Interviewer: The binder covers a largely helical surface of a DUF732 domain-containing protein from Mycobacterium.

The target sequence: MSYVSQPDAVHWGASACDELRNGADVPAVVSTLKNNGGFTTRDAGAIIGAATSELCPDQHQTAMQWAYGQTAS

The starting binder, a nanobody: QVQLVESGGGSVQAGGSLRLSCAASGVISSIDSMGWFRQAPGKQREFVAAIELVSGNTYYADSVKGRFTITRDNAKNTMYLQMDSLKPEDTAVYYCNAIPDVFSLGGDNYWGQGTQVTVSS

Here is the predicted structure of the unmutated complex.
């Protein structure tokens, strides 16, 4: 499918939600976004933030907890 | 744009309590969340607690859950950290923090000057 071959925030947000719901921790999801999606850490964080607000709100607390850990320095 | 002033630090015996305050001024409408971080000598700064300003949702590091409570007085733009059942390992400089967007990693954050908390055994 041609649109699956193009990176976009909706596709990668849905993928992130699937991984989180399947028990992946947030660092693993970040690694997938960086390695497979080509995103920077900053952009991976933004994708996870938007996805957990819009697509998988059940994962929002987990994502926030991780994001605060990244803010420490 | 945002200024933060901490107060309430001090020395206390193990098992005791302290309440930290953080008064915020400036462009508060641009801030998603406020929180507390701490740094003990020779260690990296670590997350302690945070509160989202619109939702009121709170978040805690595992090491402080059940002992620390973060609250906010919207009328005074002041955030509080109630610290109960204090342990010597809670000894650190505590920093108030304001974050425009938690998921903008590497983005602008605002930090206070820090307040020392010392817990003696």
């Amino acid at each position: 499918m041609s649109y699956v071959s193009q990176p976009d925030a909706v596709h990668w947000g849905a993928s992130a939600c699937d991984e989180l719901r399947n028990g992946a921790d947030v660092p693993a999801v970040v690694s997938t976004l960086k390695n497979n999606g080509g995103f920077t850490t900053r952009d991976a964080g933004a994708i996870i933030g938007a996805a957990t607000s819009e697509l998988c709100p059940d994962q929002h607390q987990t994502a926030m907890q991780w994001a605060y850990g990244q803010t420490a320095s | 744009q945002v200024q933060l002033v901490e107060s309430g630090g001090g020395s206390v015996q193990a098992g005791g309590s302290l309440r930290l305050s953080c008064a915020a001024s400036g462009v508060i409408s641009s801030i998603d969340s406020m929180g507390w971080f701490r740094q003990a000598p020779g260690k990296q700064r670590e997350f302690v607690a945070a509160i989202e300003l619109v939702s009121g949702n709170t978040y805690y590091a595992d090491s402080v859950k059940g002992r620390f409570t973060i609250t906010r007085d919207n009328a005074k733009n002041t955030m509080y950290l109630q610290m109960d059942s204090l342990k010597p390992e809670d000894t650190a400089v505590y920093y108030c923090n304001a974050i425009p967007d938690v998921f903008s990693l590497g983005g602008d954050n605002y930090w206070g000057q820090g307040t020392q908390v010392t817990v003696s055994s």

How should we read what follows?

Designer: Structures and binding effects alike are computed estimates, untested by experiment. Numbering is sequential along each chain, with no antibody scheme. Replacements are always in the binder, the residues they touch are the target's, and each trial builds on the best design so far, the incumbent.

Interviewer: The first trial combines A50Y, V102E and L105N. A50 in CDR2 touches Y68. In CDR3, V102 touches M64, A67 and Y68, while L105 touches W66 and Q70 and makes a backbone hydrogen bond to R42. How would you classify the variant?

Designer: As affinity-reducing in the prediction, with no reliable pose. Polar groups may suit these largely nonpolar contacts poorly, or tyrosine may crowd Y68. The starting design stays.

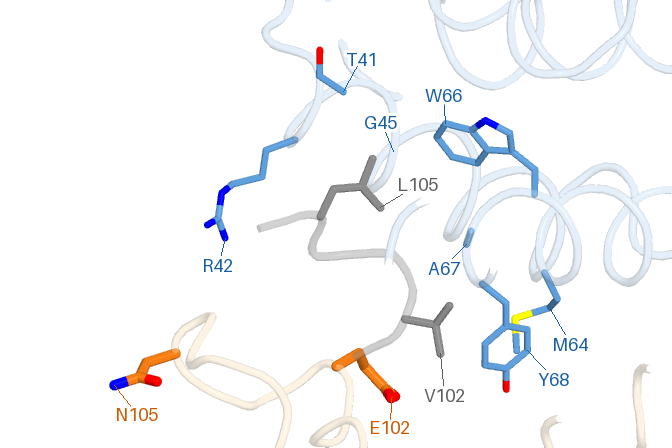
V102E and L105N overlaid on the starting pose near R42, M64 and W66, with old side chains gray, new ones orange and target residues blue. Throughout, dashed lines are the polar contacts of just the one model drawn; the text follows the consensus of the predictions, so the two can differ.

Interviewer: Next come I99V and N109G in CDR3. I99 rests against Y68 and T71, and N109 grazes T71. Tell me whether affinity improves.

Designer: Yes, predicted affinity improves, and both carry forward. V99 only brushes T71 and G109 has no stable contact, but the binder's R45 bonds to the backbone of A72, and L105 reaches A67. Smaller residues may let the loop settle better.

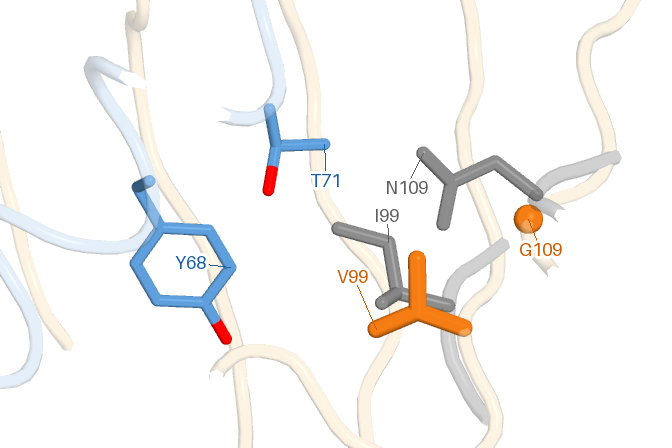
I99V and N109G beside target Y68 and T71.

Interviewer: S33 in CDR1 hydrogen-bonds to Y68. What does S33V do to affinity?

Designer: Raises it, in the model, so it joins the incumbent. Valine packs against Y68, which gains hydrogen bonds to the backbones of binder G35 and N97, though a few contacts elsewhere go. Plausibly, valine supports the ring while the hydroxyl finds other partners.

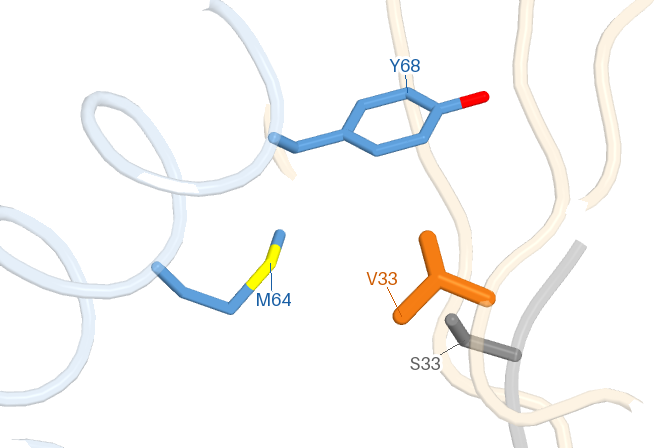
S33V beside target M64 and Y68.

Interviewer: V102 lies against M64, A67 and Y68. Say whether V102G raises binding.

Designer: It doesn't; predicted binding falls sharply, and no dependable pose emerges. Glycine probably leaves that hydrophobic patch uncovered and loosens CDR3.

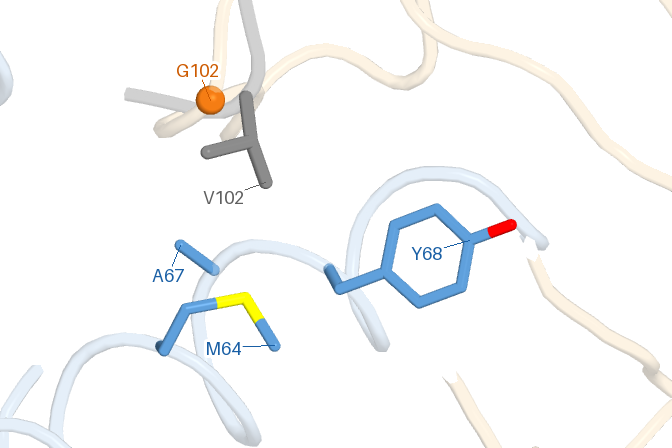
V102G overlaid on the incumbent's pose near target M64, A67 and Y68.

Interviewer: Now E52L, Y59D and L105S. In CDR2, E52 bonds to H60 and touches M64, and Y59 touches Q61 and M64. L105 now meets T41, G45, W66 and A67. How does the variant compare with the incumbent?

Designer: It is predicted to bind far worse, and its placement is uncertain. Losing a hydrogen bond and two sizeable packing groups could each contribute.

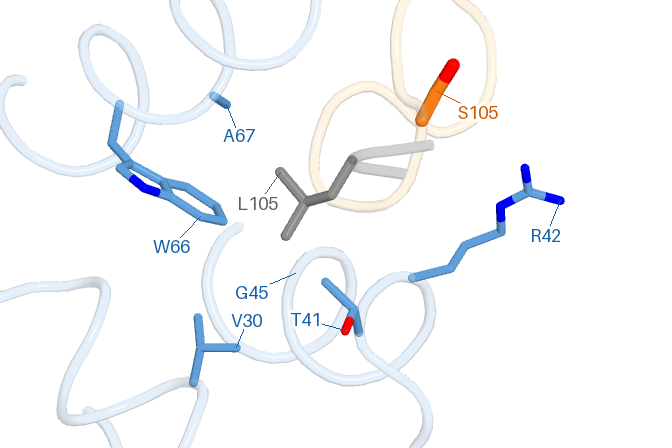
L105S near target T41, G45, W66 and A67.

Interviewer: Take N97R, F103Y and L105G, all in CDR3. N97 packs and hydrogen-bonds with Y68, F103 covers G45, G49, H60, A63, M64 and A67, and L105 sits by W66. Does this variant outperform the incumbent?

Designer: No, it underperforms badly in the prediction, without a convincing pose. Arginine may be too long beside Y68, tyrosine's hydroxyl may lack a partner, and glycine strips away packing.

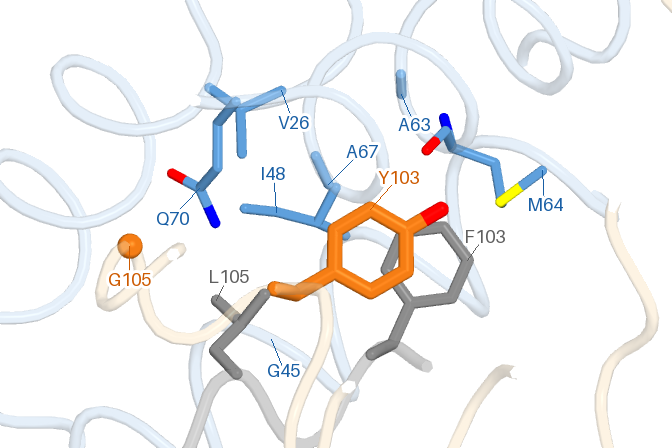
F103Y and L105G near target G45, I48, M64 and A67.

Interviewer: Consider G35H, F103S and S104D. G35 in CDR1 bonds to Y68 through its backbone, F103 covers the patch around G49, and S104 skims T41 and R42. Enhancing, reducing or neutral?

Designer: Strongly affinity-reducing, as modelled. The pose shifts: H35 bonds and packs with Y68, S103 touches only A46, and D104 grazes Y68. Losing the aromatic anchor is a likely cause, though histidine could also displace Y68.

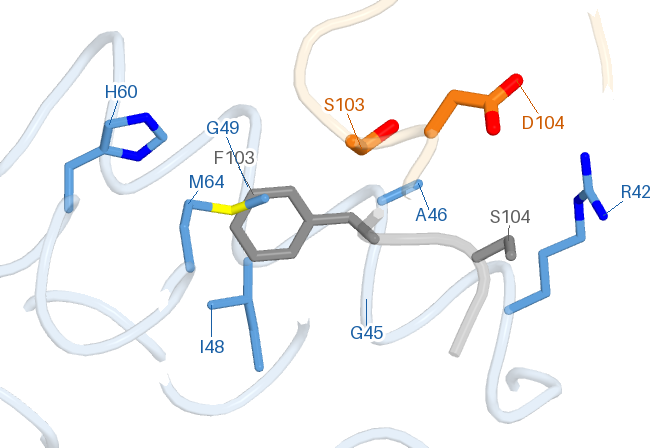
F103S and S104D near target R42, A46 and G49.

Interviewer: Then A50V, F103W and L105I. A50 touches Y68, F103 spans G45 to A67, and L105 meets T41, G45, W66 and A67. Does affinity improve?

Designer: Yes, computed affinity improves, and all three are kept. V50 adds M64, I105 adds Q70, and W103 keeps phenylalanine's partners. Small glycines and alanines on the target helices probably leave room for a broader ring, though this trial cannot assign the credit.

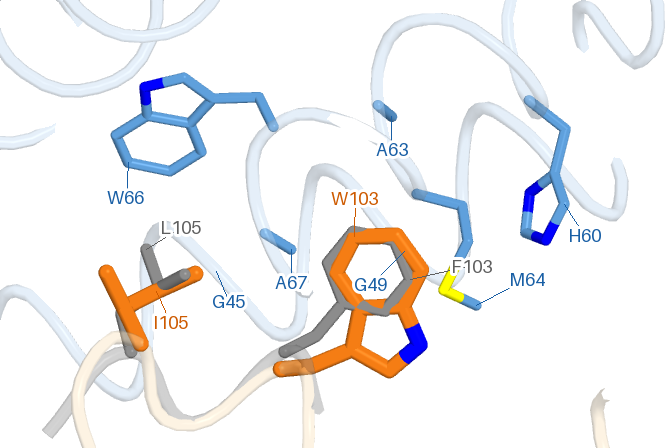
F103W and L105I near target G45, G49, M64 and W66.

Interviewer: W103 occupies that same patch. What does W103F alone do to affinity?

Designer: Reduces it greatly, by prediction. F103 touches the same residues and even adds a backbone hydrogen bond with A46, while S104 bonds to R42 and I105 loses G45. The contacts hardly explain such a drop; tryptophan presumably fills the space more completely.

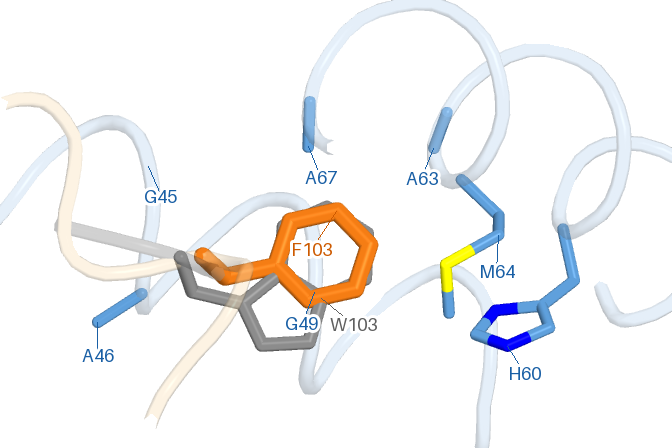
W103F among target G45, A46, G49 and M64.

Interviewer: Next are G35P, Y59F and I105V. G35's backbone bonds to Y68, Y59 touches H60, Q61 and M64, and I105 touches T41, G45, W66, A67 and Q70. Say whether they raise binding.

Designer: They don't; modelled binding is much lower and the pose unresolved. Proline has no backbone NH and could distort the strand beside Y68, but it isn't the only suspect.

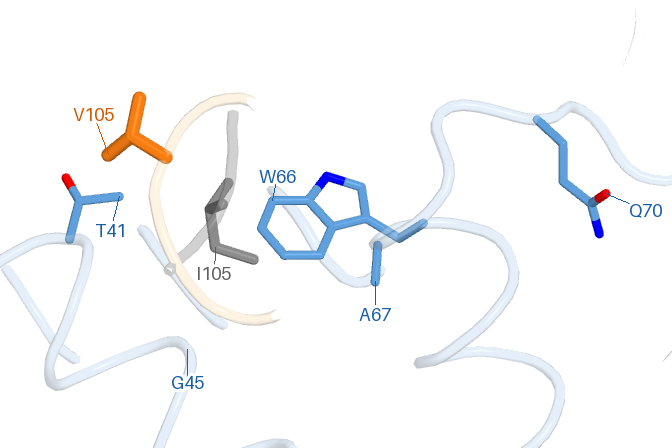
I105V near target T41, W66 and Q70.

Interviewer: Now G35A, I105V and G107D. G35 and I105 have those same partners, and G107 in CDR3 has no steady one. How does the variant compare?

Designer: It is expected to bind far worse, with no trustworthy pose. Either glycine may be needed for space or backbone flexibility, or valine may be too short.

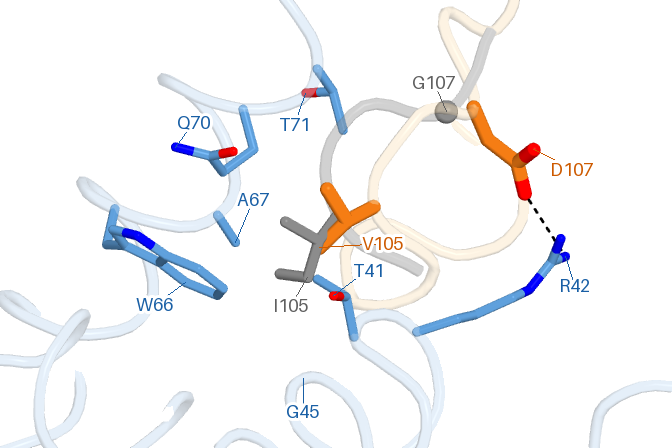
I105V and G107D near target W66, Q70 and T71.

Interviewer: D101 in CDR3 forms a salt bridge with R42, and I105 lies against W66 and its neighbours. Does D101P with I105V outperform the incumbent?

Designer: No, its predicted binding is far poorer, and the pose is again doubtful. Proline removes the charge and constrains the loop. I105V recurs in these last three setbacks, which is suggestive, but it never appears alone.

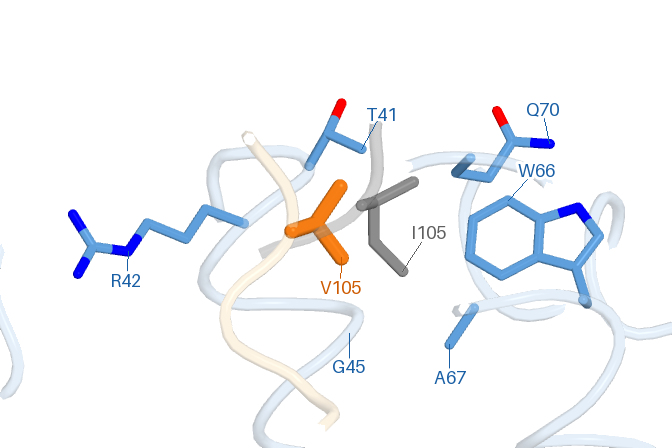
I105V near target R42, W66 and A67.

Interviewer: Take V33A, V50A and L53V. Both valines touch M64 and Y68, while L53 in CDR2 makes no lasting contact. Which class is this?

Designer: Affinity-reducing, in the model. Both alanines keep Y68 but lose M64, and V53 stays clear of the target. Thinner packing and E52's lost bond to H60 may outweigh new backbone bonds from N97 to Y68 and V102 to T71.

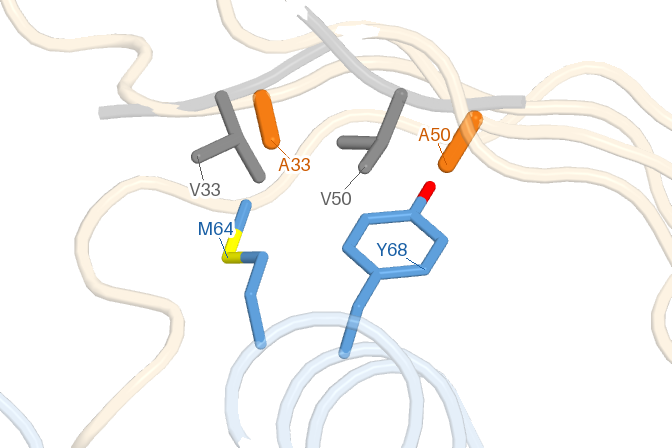
V33A and V50A beside target M64 and Y68.

Interviewer: And V33A alone, changing only that neighbour of M64 and Y68? Does affinity improve?

Designer: No, predicted affinity drops. A33 just grazes M64, and the binder's R45 loses A72. In this setting, valine's extra bulk seems useful for reaching Y68.

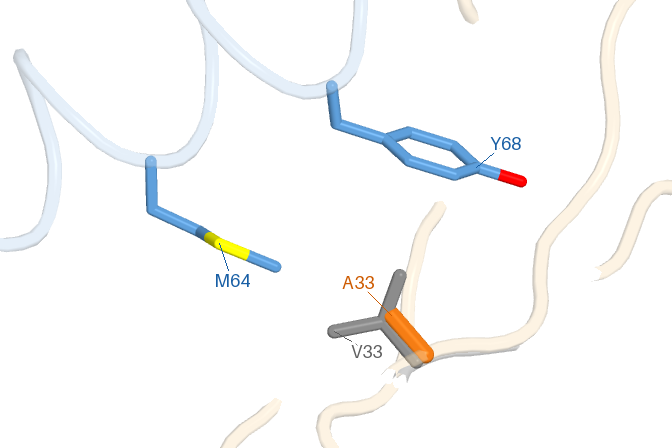
V33A alone near target M64 and Y68.

Interviewer: N97 hydrogen-bonds and packs with Y68, and D101 pairs with R42. What do N97I and D101I do to affinity?

Designer: Reduce it steeply, the model suggests, leaving no credible pose. Isoleucine's side chain can supply neither the hydrogen bond nor the salt bridge, so extra hydrophobicity seems a poor trade here.

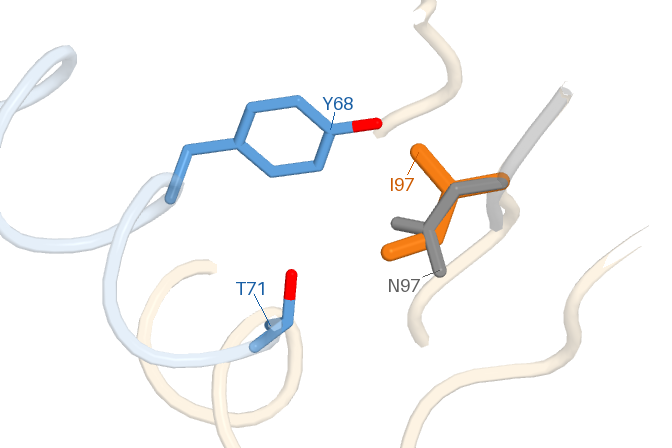
N97I overlaid on the incumbent's pose near target Y68 and T71.

Interviewer: Now V33A, V50A and I105L. The valines touch M64 and Y68, and I105 touches T41, G45, W66, A67 and Q70. Say whether this raises binding.

Designer: It does, by prediction, and all three enter the incumbent. The alanines touch Y68. L105 keeps isoleucine's partners, reaches V30 and makes a backbone bond to T71, as does V102. The same alanines fared worse alongside L53V, so leucine's different branching is the likeliest help, although it isn't isolated.

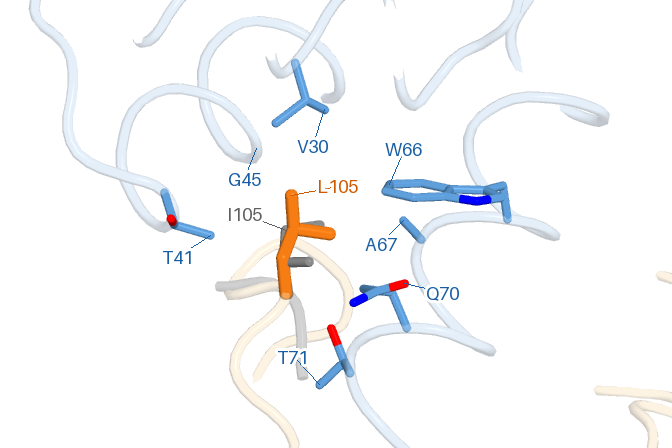
I105L among target V30, T41, W66 and T71.

Interviewer: Next, S104K and L105G. S104 brushes T41, R42 and T71, and L105 has the contacts you just described. How does binding compare with the incumbent's?

Designer: It is computed to be far worse, with no settled pose. Glycine would empty the pocket by W66, and lysine may be repelled by R42.

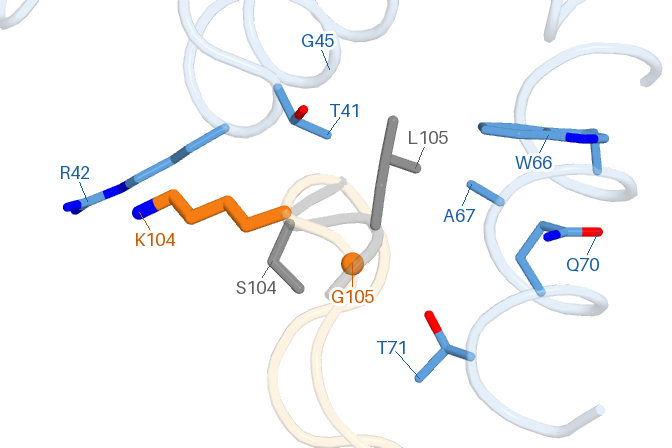
S104K and L105G near target T41, R42 and W66.

Interviewer: Consider W103F, S104I and L105F. W103 now covers G45, I48, G49, A63, M64 and A67, S104 skims the R42 area, and L105 reaches V30 and W66. Does the variant outperform?

Designer: No, it falls far behind in the prediction and cannot be placed reliably. That fits the earlier cost of W103F, though the other replacements may add to it.

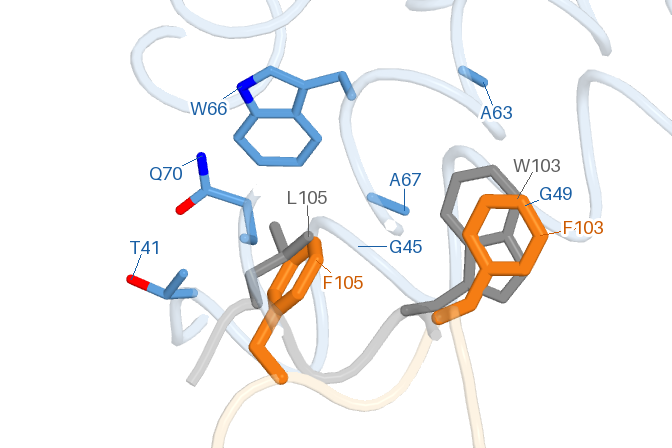
W103F and L105F near target G45, G49, W66 and A67.

Interviewer: Take Y59W, L105F and G106N. Y59 touches Q61 and M64, L105 spans V30 to Q70, and G106 in CDR3 grazes T71. How do you classify this one?

Designer: As strongly affinity-reducing, in the model. W59 and N106 keep their predecessors' partners, but F105 loses V30 and Q70, and the binder's F37 loses G69. A rigid ring may fit less well than leucine, though these modest changes only partly explain the drop.

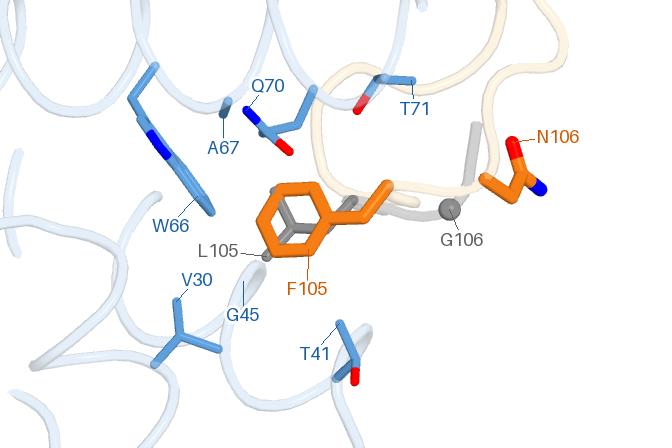
L105F and G106N near target V30, W66, Q70 and T71.

Interviewer: Which design is best overall?

Designer: The one from the V33A, V50A and I105L trial. It differs from the start by S33A, I99V, F103W and N109G, and is predicted to bind far better, with a confidently modelled interface.

Its sequence: QVQLVESGGGSVQAGGSLRLSCAASGVISSIDAMGWFRQAPGKQREFVAAIELVSGNTYYADSVKGRFTITRDNAKNTMYLQMDSLKPEDTAVYYCNAVPDVWSLGGDGYWGQGTQVTVSS

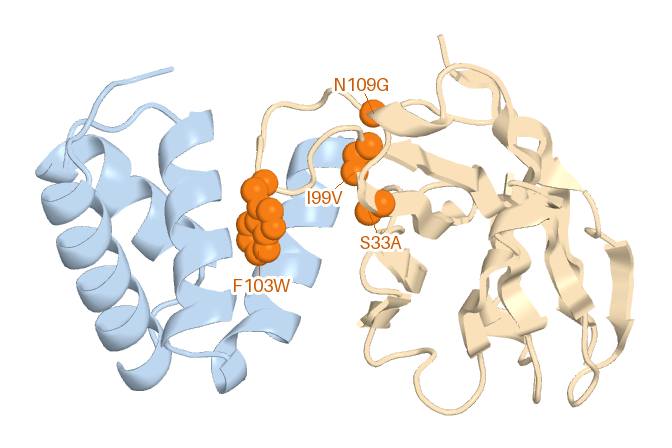
The final complex, with the target pale blue, the binder pale orange and side chains that differ from the start as orange spheres.

Interviewer: What does this target want from a binder?

Designer: The predictions favor a hydrophobic CDR3 laid against the helices: tryptophan at 103 over the target's small glycines and alanines, valine at 102 against M64, A67 and Y68, and leucine at 105 reaching V30 and W66.

They also favor enclosing target Y68, using small nonpolar residues at 33, 50 and 99, framework F37 and F47, and hydrogen bonds from G35 and N97. Valine beats alanine at 33 in a direct comparison, yet alanine serves in the best combination. Around the edge, the binder's D101 pairs with R42, E52 and Y59 cover M64, and the CDR3 backbone bonds to T71.

The clearest things to avoid are removing the side chain at 102 and shrinking the ring at 103. On weaker evidence from combined replacements, the predictions also disfavor short, polar or aromatic residues at 105, any side chain at 35, and giving up the polar groups at 97 and 101.